# Side-chain swaps in a minibinder against a NifU family protein

The target was a SUF system NifU family Fe-S cluster assembly protein from Atopobiaceae.

Target sequence: MAANDLYNAEFMDHVSHPDYKYQMDNPTVSHEGVNPSCGDELTFSVRIEDGKIAEAAFVGSGCAISQASADIMSDLMIDRTPEEAIELCKLFERMIRGEETDEAVLDQLEDANILHDIAHMPARVKCAELAWHTLEEMLEAHSSGSAATGASTTEDGADSERAEDGAASAKDGE

Starting minibinder: SRRAIYDALLEIMRREAERLVAEGVTSRNSLRSEFLRELKRYERANGLRRYSALRNAMIEIFFDLVEAARAQ

Predicted structure:
Amino acid sequence: MAANDLYNAEFMDHVSHPDYKYQMDNPTVSHEGVNPSCGDELTFSVRIEDGKIAEAAFVGSGCAISQASADIMSDLMIDRTPEEAIELCKLFERMIRGEETDEAVLDQLEDANILHDIAHMPARVKCAELAWHTLEEMLEAHSSGSAATGASTTEDGADSERAEDGAASAKDGE
Amino acid sequence: SRRAIYDALLEIMRREAERLVAEGVTSRNSLRSEFLRELKRYERANGLRRYSALRNAMIEIFFDLVEAARAQ
Repeated sequence: MAANDLYNAEFMDHVSHPDYKYQMDNPTVSHEGVNPSCGDELTFSVRIEDGKIAEAAFVGSGCAISQASADIMSDLMIDRTPEEAIELCKLFERMIRGEETDEAVLDQLEDANILHDIAHMPARVKCAELAWHTLEEMLEAHSSGSAATGASTTEDGADSERAEDGAASAKDGE
Repeated sequence: SRRAIYDALLEIMRREAERLVAEGVTSRNSLRSEFLRELKRYERANGLRRYSALRNAMIEIFFDLVEAARAQ
């Protein structure tokens, strides 16, 4: 199986020397992601400037795969629009579930391709997806006008309008 | 060429260190994130992928250049 290919030097560097593991000073949005199966608790932050992700960072604890995946994701998302980032998250999820295998399509994921062997490790899929699923939800809520949905990470106000994304109120890490 | 790539990477490191110091950026995390943003732009424009040893060396050199810029 492909576990030896996964745990190569580039993967280990994302675990040992993450570029993006720190508390962001002025995030536009932050969101906690939790995977109870592995005990992962990570908080992801982005700063959006001029319609692009200027900064991405994460903090917290988790297994090696969730940590490496968070660092790899943060690197990929730099200078992307939220819309591009959401599409990359969806592509990653298809890759990790074995639903996309076309190398030309997957080239868009840059260094995240080192995680493709997770598709053969079903017990690790949730670890690998945590960062990407959390970012996708965070950016989708931000793009849909989170104030109208009552899903703002800092707002608890009574919003009389029905939020289309009612699940956004479950952001425990905010 | 490889020489031209290394020359361009060195210029990015020097330019960004000087710019960020002049702009008053003091946080190590902010300095790193701004440098990596410009590095990612260069890498994408030139079809380059991350290499851990080179990335780590460039970050080290970048911070040395930040200190040099602060000393001016």

All structures and binding outcomes described here were computed predictions, not measurements.

## Lys40 and Arg41 on helix 2

The first variant changed binder lysine 40 to arginine, and predicted affinity slipped below that of the starting design. Lys40 had rested against target Asp75 and formed salt bridges with both it and Glu110. Arginine kept the charge, yet the binder could not be placed reliably, so its broader guanidinium group may have fitted this site less well.

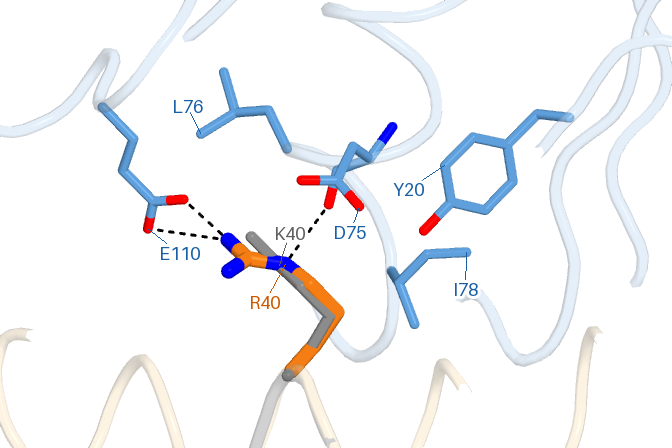
Lysine 40 to arginine, with the old side chain in gray, the new one in orange, and target Tyr20, Asp75, Leu76, Ile78 and Glu110 in blue. The close-ups each come from a single predicted structure, whose polar contacts are dashed; a bond that most other predictions lack is treated as absent in the text.

Swapping binder arginine 41 to methionine likely made binding looser than in the current lead, still the starting design. Arg41 had lain against target Asp79 and paired with its charge. The variant's binding mode was uncertain, but methionine offers length without charge, which suggested that the salt bridge mattered.

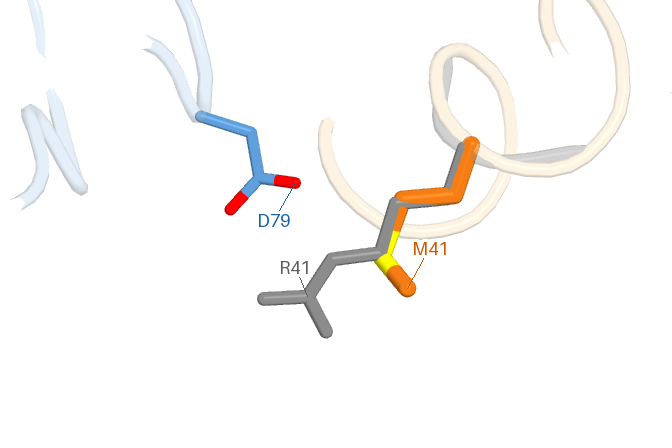
Arginine 41 to methionine, beside target Asp79.

Changing binder lysine 40 to alanine weakened predicted affinity. A methyl group cannot replace lysine's salt bridges to target Asp75 and Glu110. That loss was the probable cause, although there was no dependable model of the new complex.

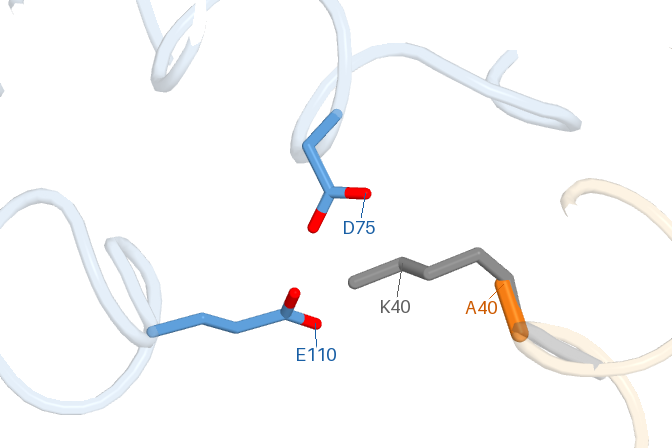
Lysine 40 to alanine, laid onto the starting design's pose, with target Asp75 and Glu110.

The variant taking binder arginine 41 to tyrosine was predicted to be a worse binder than the current lead. Tyrosine can pack and form hydrogen bonds, but it cannot balance the charge of target Asp79 as arginine had. Where the ring would sit remained unclear.

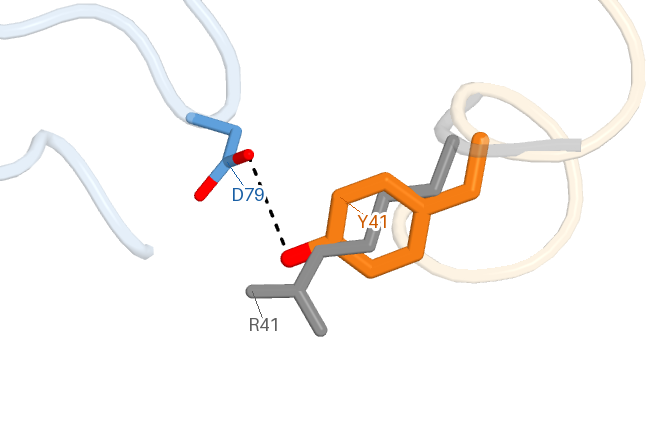
Arginine 41 to tyrosine, beside target Asp79.

## The loop between helices 2 and 3

With arginine 50 swapped to histidine, the binder was expected to bind less tightly. Arg50 had formed salt bridges with target Glu10, Asp13 and Asp19 while leaning on His14. The variant had no convincing placement, and a shorter, mostly neutral histidine presumably could not serve that acidic cluster.

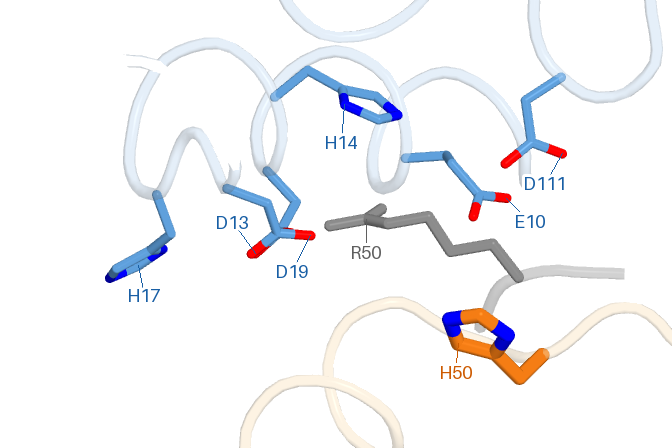
Arginine 50 to histidine, among target Glu10, Asp13, His14, His17, Asp19 and Asp111.

When binder arginine 49 was changed to glutamate, computed affinity fell. Arg49 had paired with target Asp107 and Asp111, and had lain against Glu110 with a hydrogen bond to its backbone. The new geometry was unresolved, but a carboxylate would probably be repelled by those acids. The starting design remained the current lead.

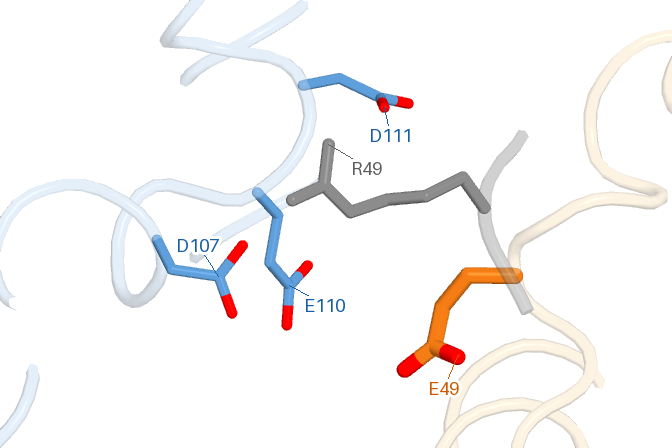
Arginine 49 to glutamate, laid onto the starting design's pose, with target Asp107, Glu110 and Asp111.

## Position 56 on helix 3

Swapping binder asparagine 56 to arginine greatly improved predicted affinity. Asn56 had offered a neutral hydrogen bond to target Asp13, whereas Arg56 made a salt bridge with that residue and also settled against target His17. Added charge and longer reach plausibly both helped along this target surface. This variant became the current lead, and Arg56 was carried forward.

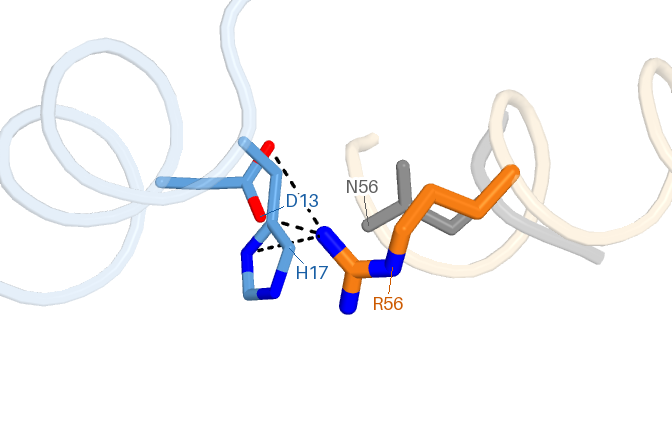
Asparagine 56 to arginine, with target Asp13 and His17.

## The basic side chains of helix 2 and the loop

On the Arg56 background, changing binder arginine 41 to tyrosine gave a far worse predicted binder than the current lead. The swap again removed a charged partner for target Asp79, and again no trustworthy arrangement emerged. The gain on helix 3 apparently had not made Arg41 dispensable.

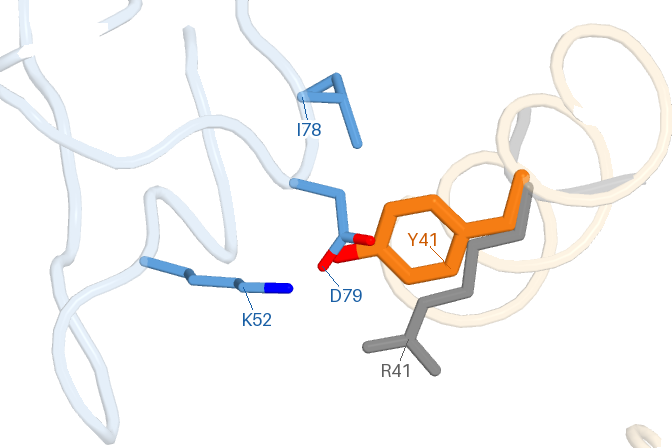
Arginine 41 to tyrosine, laid onto the current lead's pose, with target Lys52, Ile78 and Asp79.

With arginine 50 changed to asparagine, the binder was expected to bind far less tightly. In the current lead, Arg50 bridged to target Glu10, Asp13 and Asp19, and both touched and hydrogen-bonded to His14. The variant could not be positioned with confidence, but asparagine probably lacked the charge and length for that role.

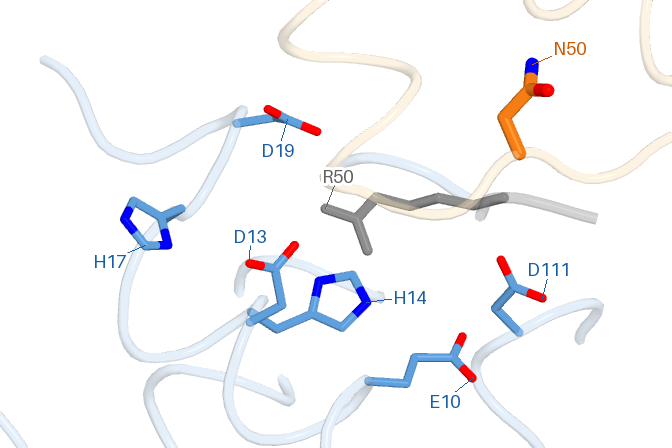
Arginine 50 to asparagine, among target Glu10, Asp13, His14, His17, Asp19 and Asp111.

When binder arginine 49 was swapped to asparagine, modelled affinity dropped sharply. Arg49 had held target Asp107 through a salt bridge, and Glu110 through packing and a backbone hydrogen bond. Asn49 kept no consistent contact with the target. As a neutral residue also fared poorly here, repulsion was probably only part of glutamate's earlier problem.

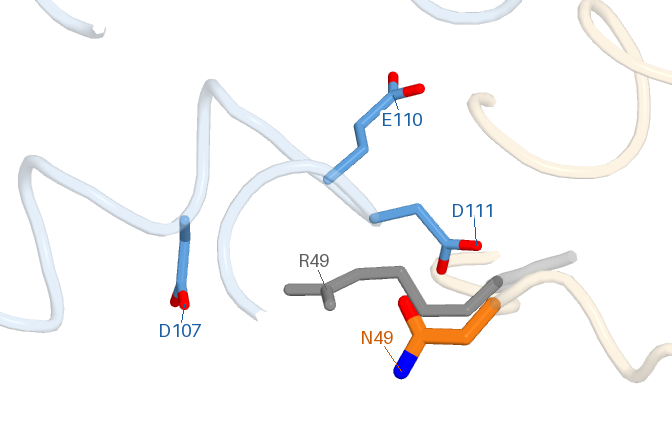
Arginine 49 to asparagine, with target Asp107, Glu110 and Asp111.

Changing binder arginine 50 to lysine likely left binding looser than in the current lead. Lys50 kept the salt bridge to target Asp19 but gave up Glu10, Asp13 and His14, and binder Ser52 lost a hydrogen bond to target Glu10. Charge alone therefore seemed insufficient. A guanidinium group spreads its hydrogen-bond donors over a wider span than lysine's amine, which may let it engage several neighbours at once.

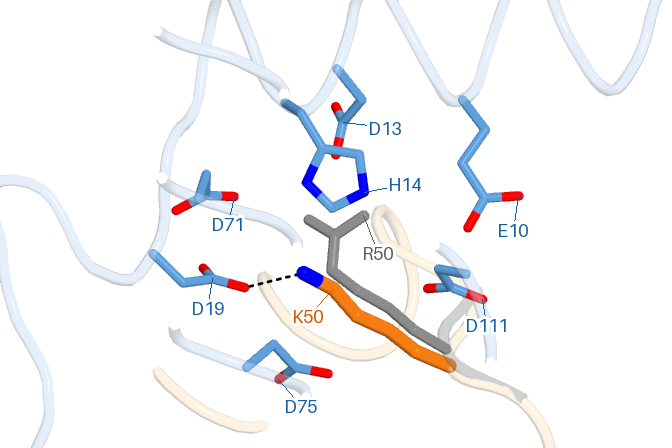
Arginine 50 to lysine, with target residues including Glu10, Asp13, His14 and Asp19.

Swapping binder lysine 40 to glycine severely weakened predicted affinity. Lys40 had nestled against target Asp75 and Ile78 and paired with the charges of Asp75 and Glu110, while Gly40 made no lasting contact. The binder also shifted: its Ser33 came away from target Glu55, its Arg41 stopped resting on target Asp79, and its Arg44 lost a hydrogen bond to the target's Ile78 backbone. Lys40 thus appeared to help seat helix 2, though glycine's low helix propensity may have contributed.

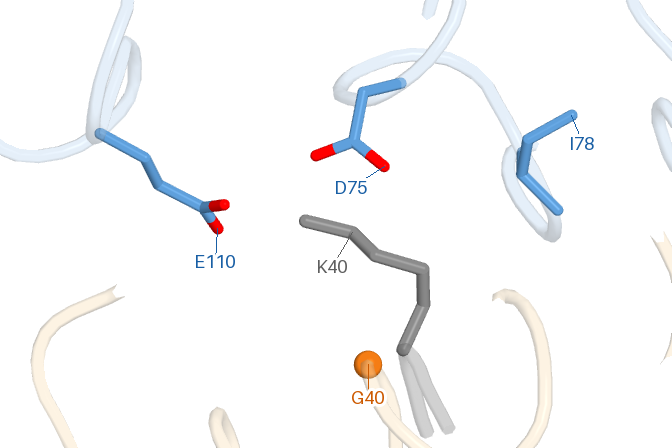
Lysine 40 to glycine, with target Asp75, Ile78 and Glu110.

The variant taking binder arginine 37 to asparagine was computed to be a much poorer binder than the current lead. Arg37 had stretched across target Ala54 and Ile78 and formed a salt bridge with Asp79. A short, neutral amide would probably do neither job well, though the variant's structure was too uncertain to show this.

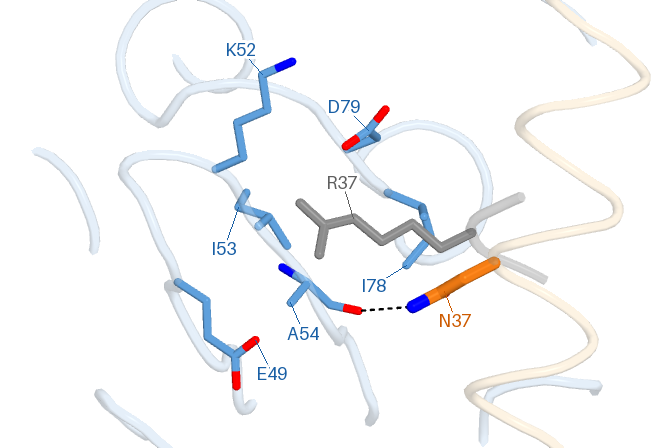
Arginine 37 to asparagine, with target residues including Glu49, Ala54, Ile78 and Asp79.

## Helix 2 beside the target's tyrosine-bearing loop

With leucine 36 changed to serine, the binder was expected to bind much less tightly. Leu36 had sat against target Tyr20, whereas Ser36 only grazed Tyr20 and Ile78. Salt bridges from binder Arg50 to target Asp13 and from binder Arg55 to target Asp19 also disappeared. New hydrogen bonds joined binder Arg32 to the target's Asp19 backbone and binder Ser33 to target Arg47, but apparently could not make up for the lost hydrophobic contact and charge pairs.

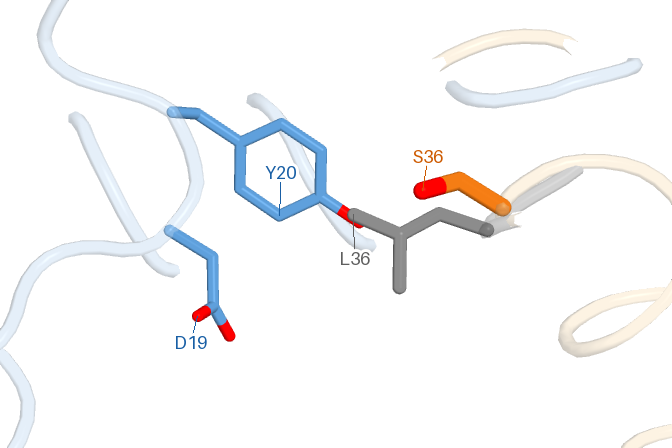
Leucine 36 to serine, with target Asp19 and Tyr20.

When binder arginine 32 was swapped to leucine, predicted affinity climbed. The local contacts did not explain this, since Arg32 had only brushed target Asp19 and Tyr22, and Leu32 merely skimmed Asp19. Elsewhere, binder Arg56 gained packing against target Asp13 and a salt bridge to Asp19, while binder Arg50 lost its bridge to target Asp19 and came to rest on Asp111. The benefit may therefore have been indirect. Leu32 was carried forward with Arg56 in the current lead.

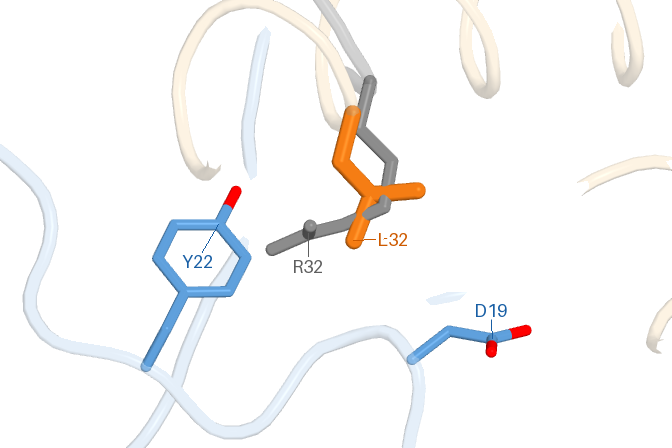
Arginine 32 to leucine, with target Asp19 and Tyr22.

## Position 52 on helix 3

Changing binder serine 52 to arginine likely made binding looser than in the current lead. Ser52 had touched target Asp13 and hydrogen-bonded to Glu10, in part through the backbone. Arg52 instead formed salt bridges with target Asp13, Asp19 and Asp71 and lay hydrogen-bonded against His14, while binder Ser27 gained a hydrogen bond to target Asp25. However, binder Arg50 lost its bridges to target Asp13 and Asp111, along with its packing against the latter. The neighbouring arginines seemed to compete for one acidic patch, and Ser52 was retained.

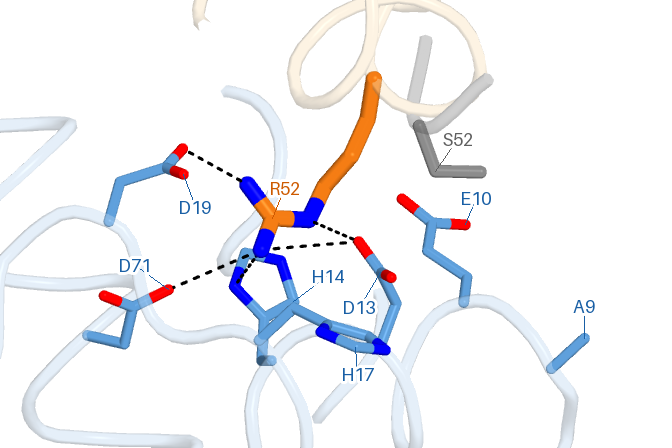
Serine 52 to arginine, with target residues including Glu10, Asp13, His14, Asp19 and Asp71.

## The whole interface

The best design overall combined asparagine 56 to arginine with arginine 32 to leucine. It was predicted to bind far better than the starting design, and its interface was modelled with confidence.

Final minibinder: SRRAIYDALLEIMRREAERLVAEGVTSRNSLLSEFLRELKRYERANGLRRYSALRRAMIEIFFDLVEAARAQ

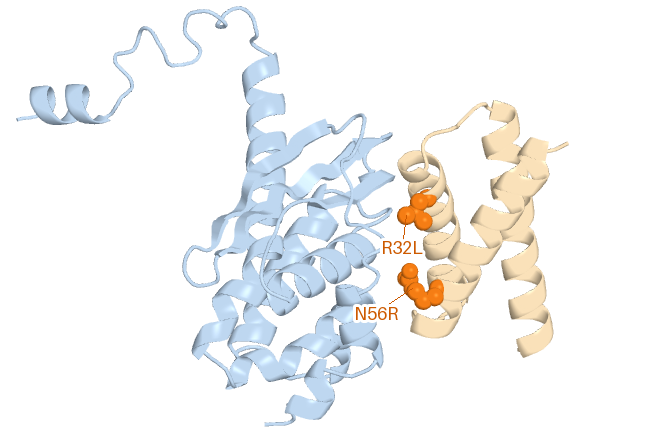
The final complex, with the target in pale blue, the binder in pale orange, and side chains that differ from the start as orange spheres.

Against this acidic surface, the predictions favored long, positively charged side chains at particular sites. On binder helix 2, these were Arg37, reaching across target Ala54 and Ile78 to Glu49 and Asp79; Lys40, between target Asp75 and Glu110; and Arg41, against target Asp79. In the binder's loop, they were Arg49 for target Asp107, and Arg50 for target Glu10, Asp13, His14 and Asp111. On helix 3, Arg56 was favored for target Asp13, His17 and Asp19. Binder Arg44 and Arg55 also formed salt bridges, but were never varied.

Uncharged residues were preferred at other binder positions: leucine at 36 to cover target Tyr20, a small hydrogen-bonding serine at 52 for target Glu10, and leucine over arginine at the peripheral position 32.

The predictions argued against shortening, neutralizing or reversing the charged anchors, and against crowding Arg50 with another arginine. Even exchanges that kept the charge were disfavored where tried, with lysine preferred at binder position 40 and arginine at 50.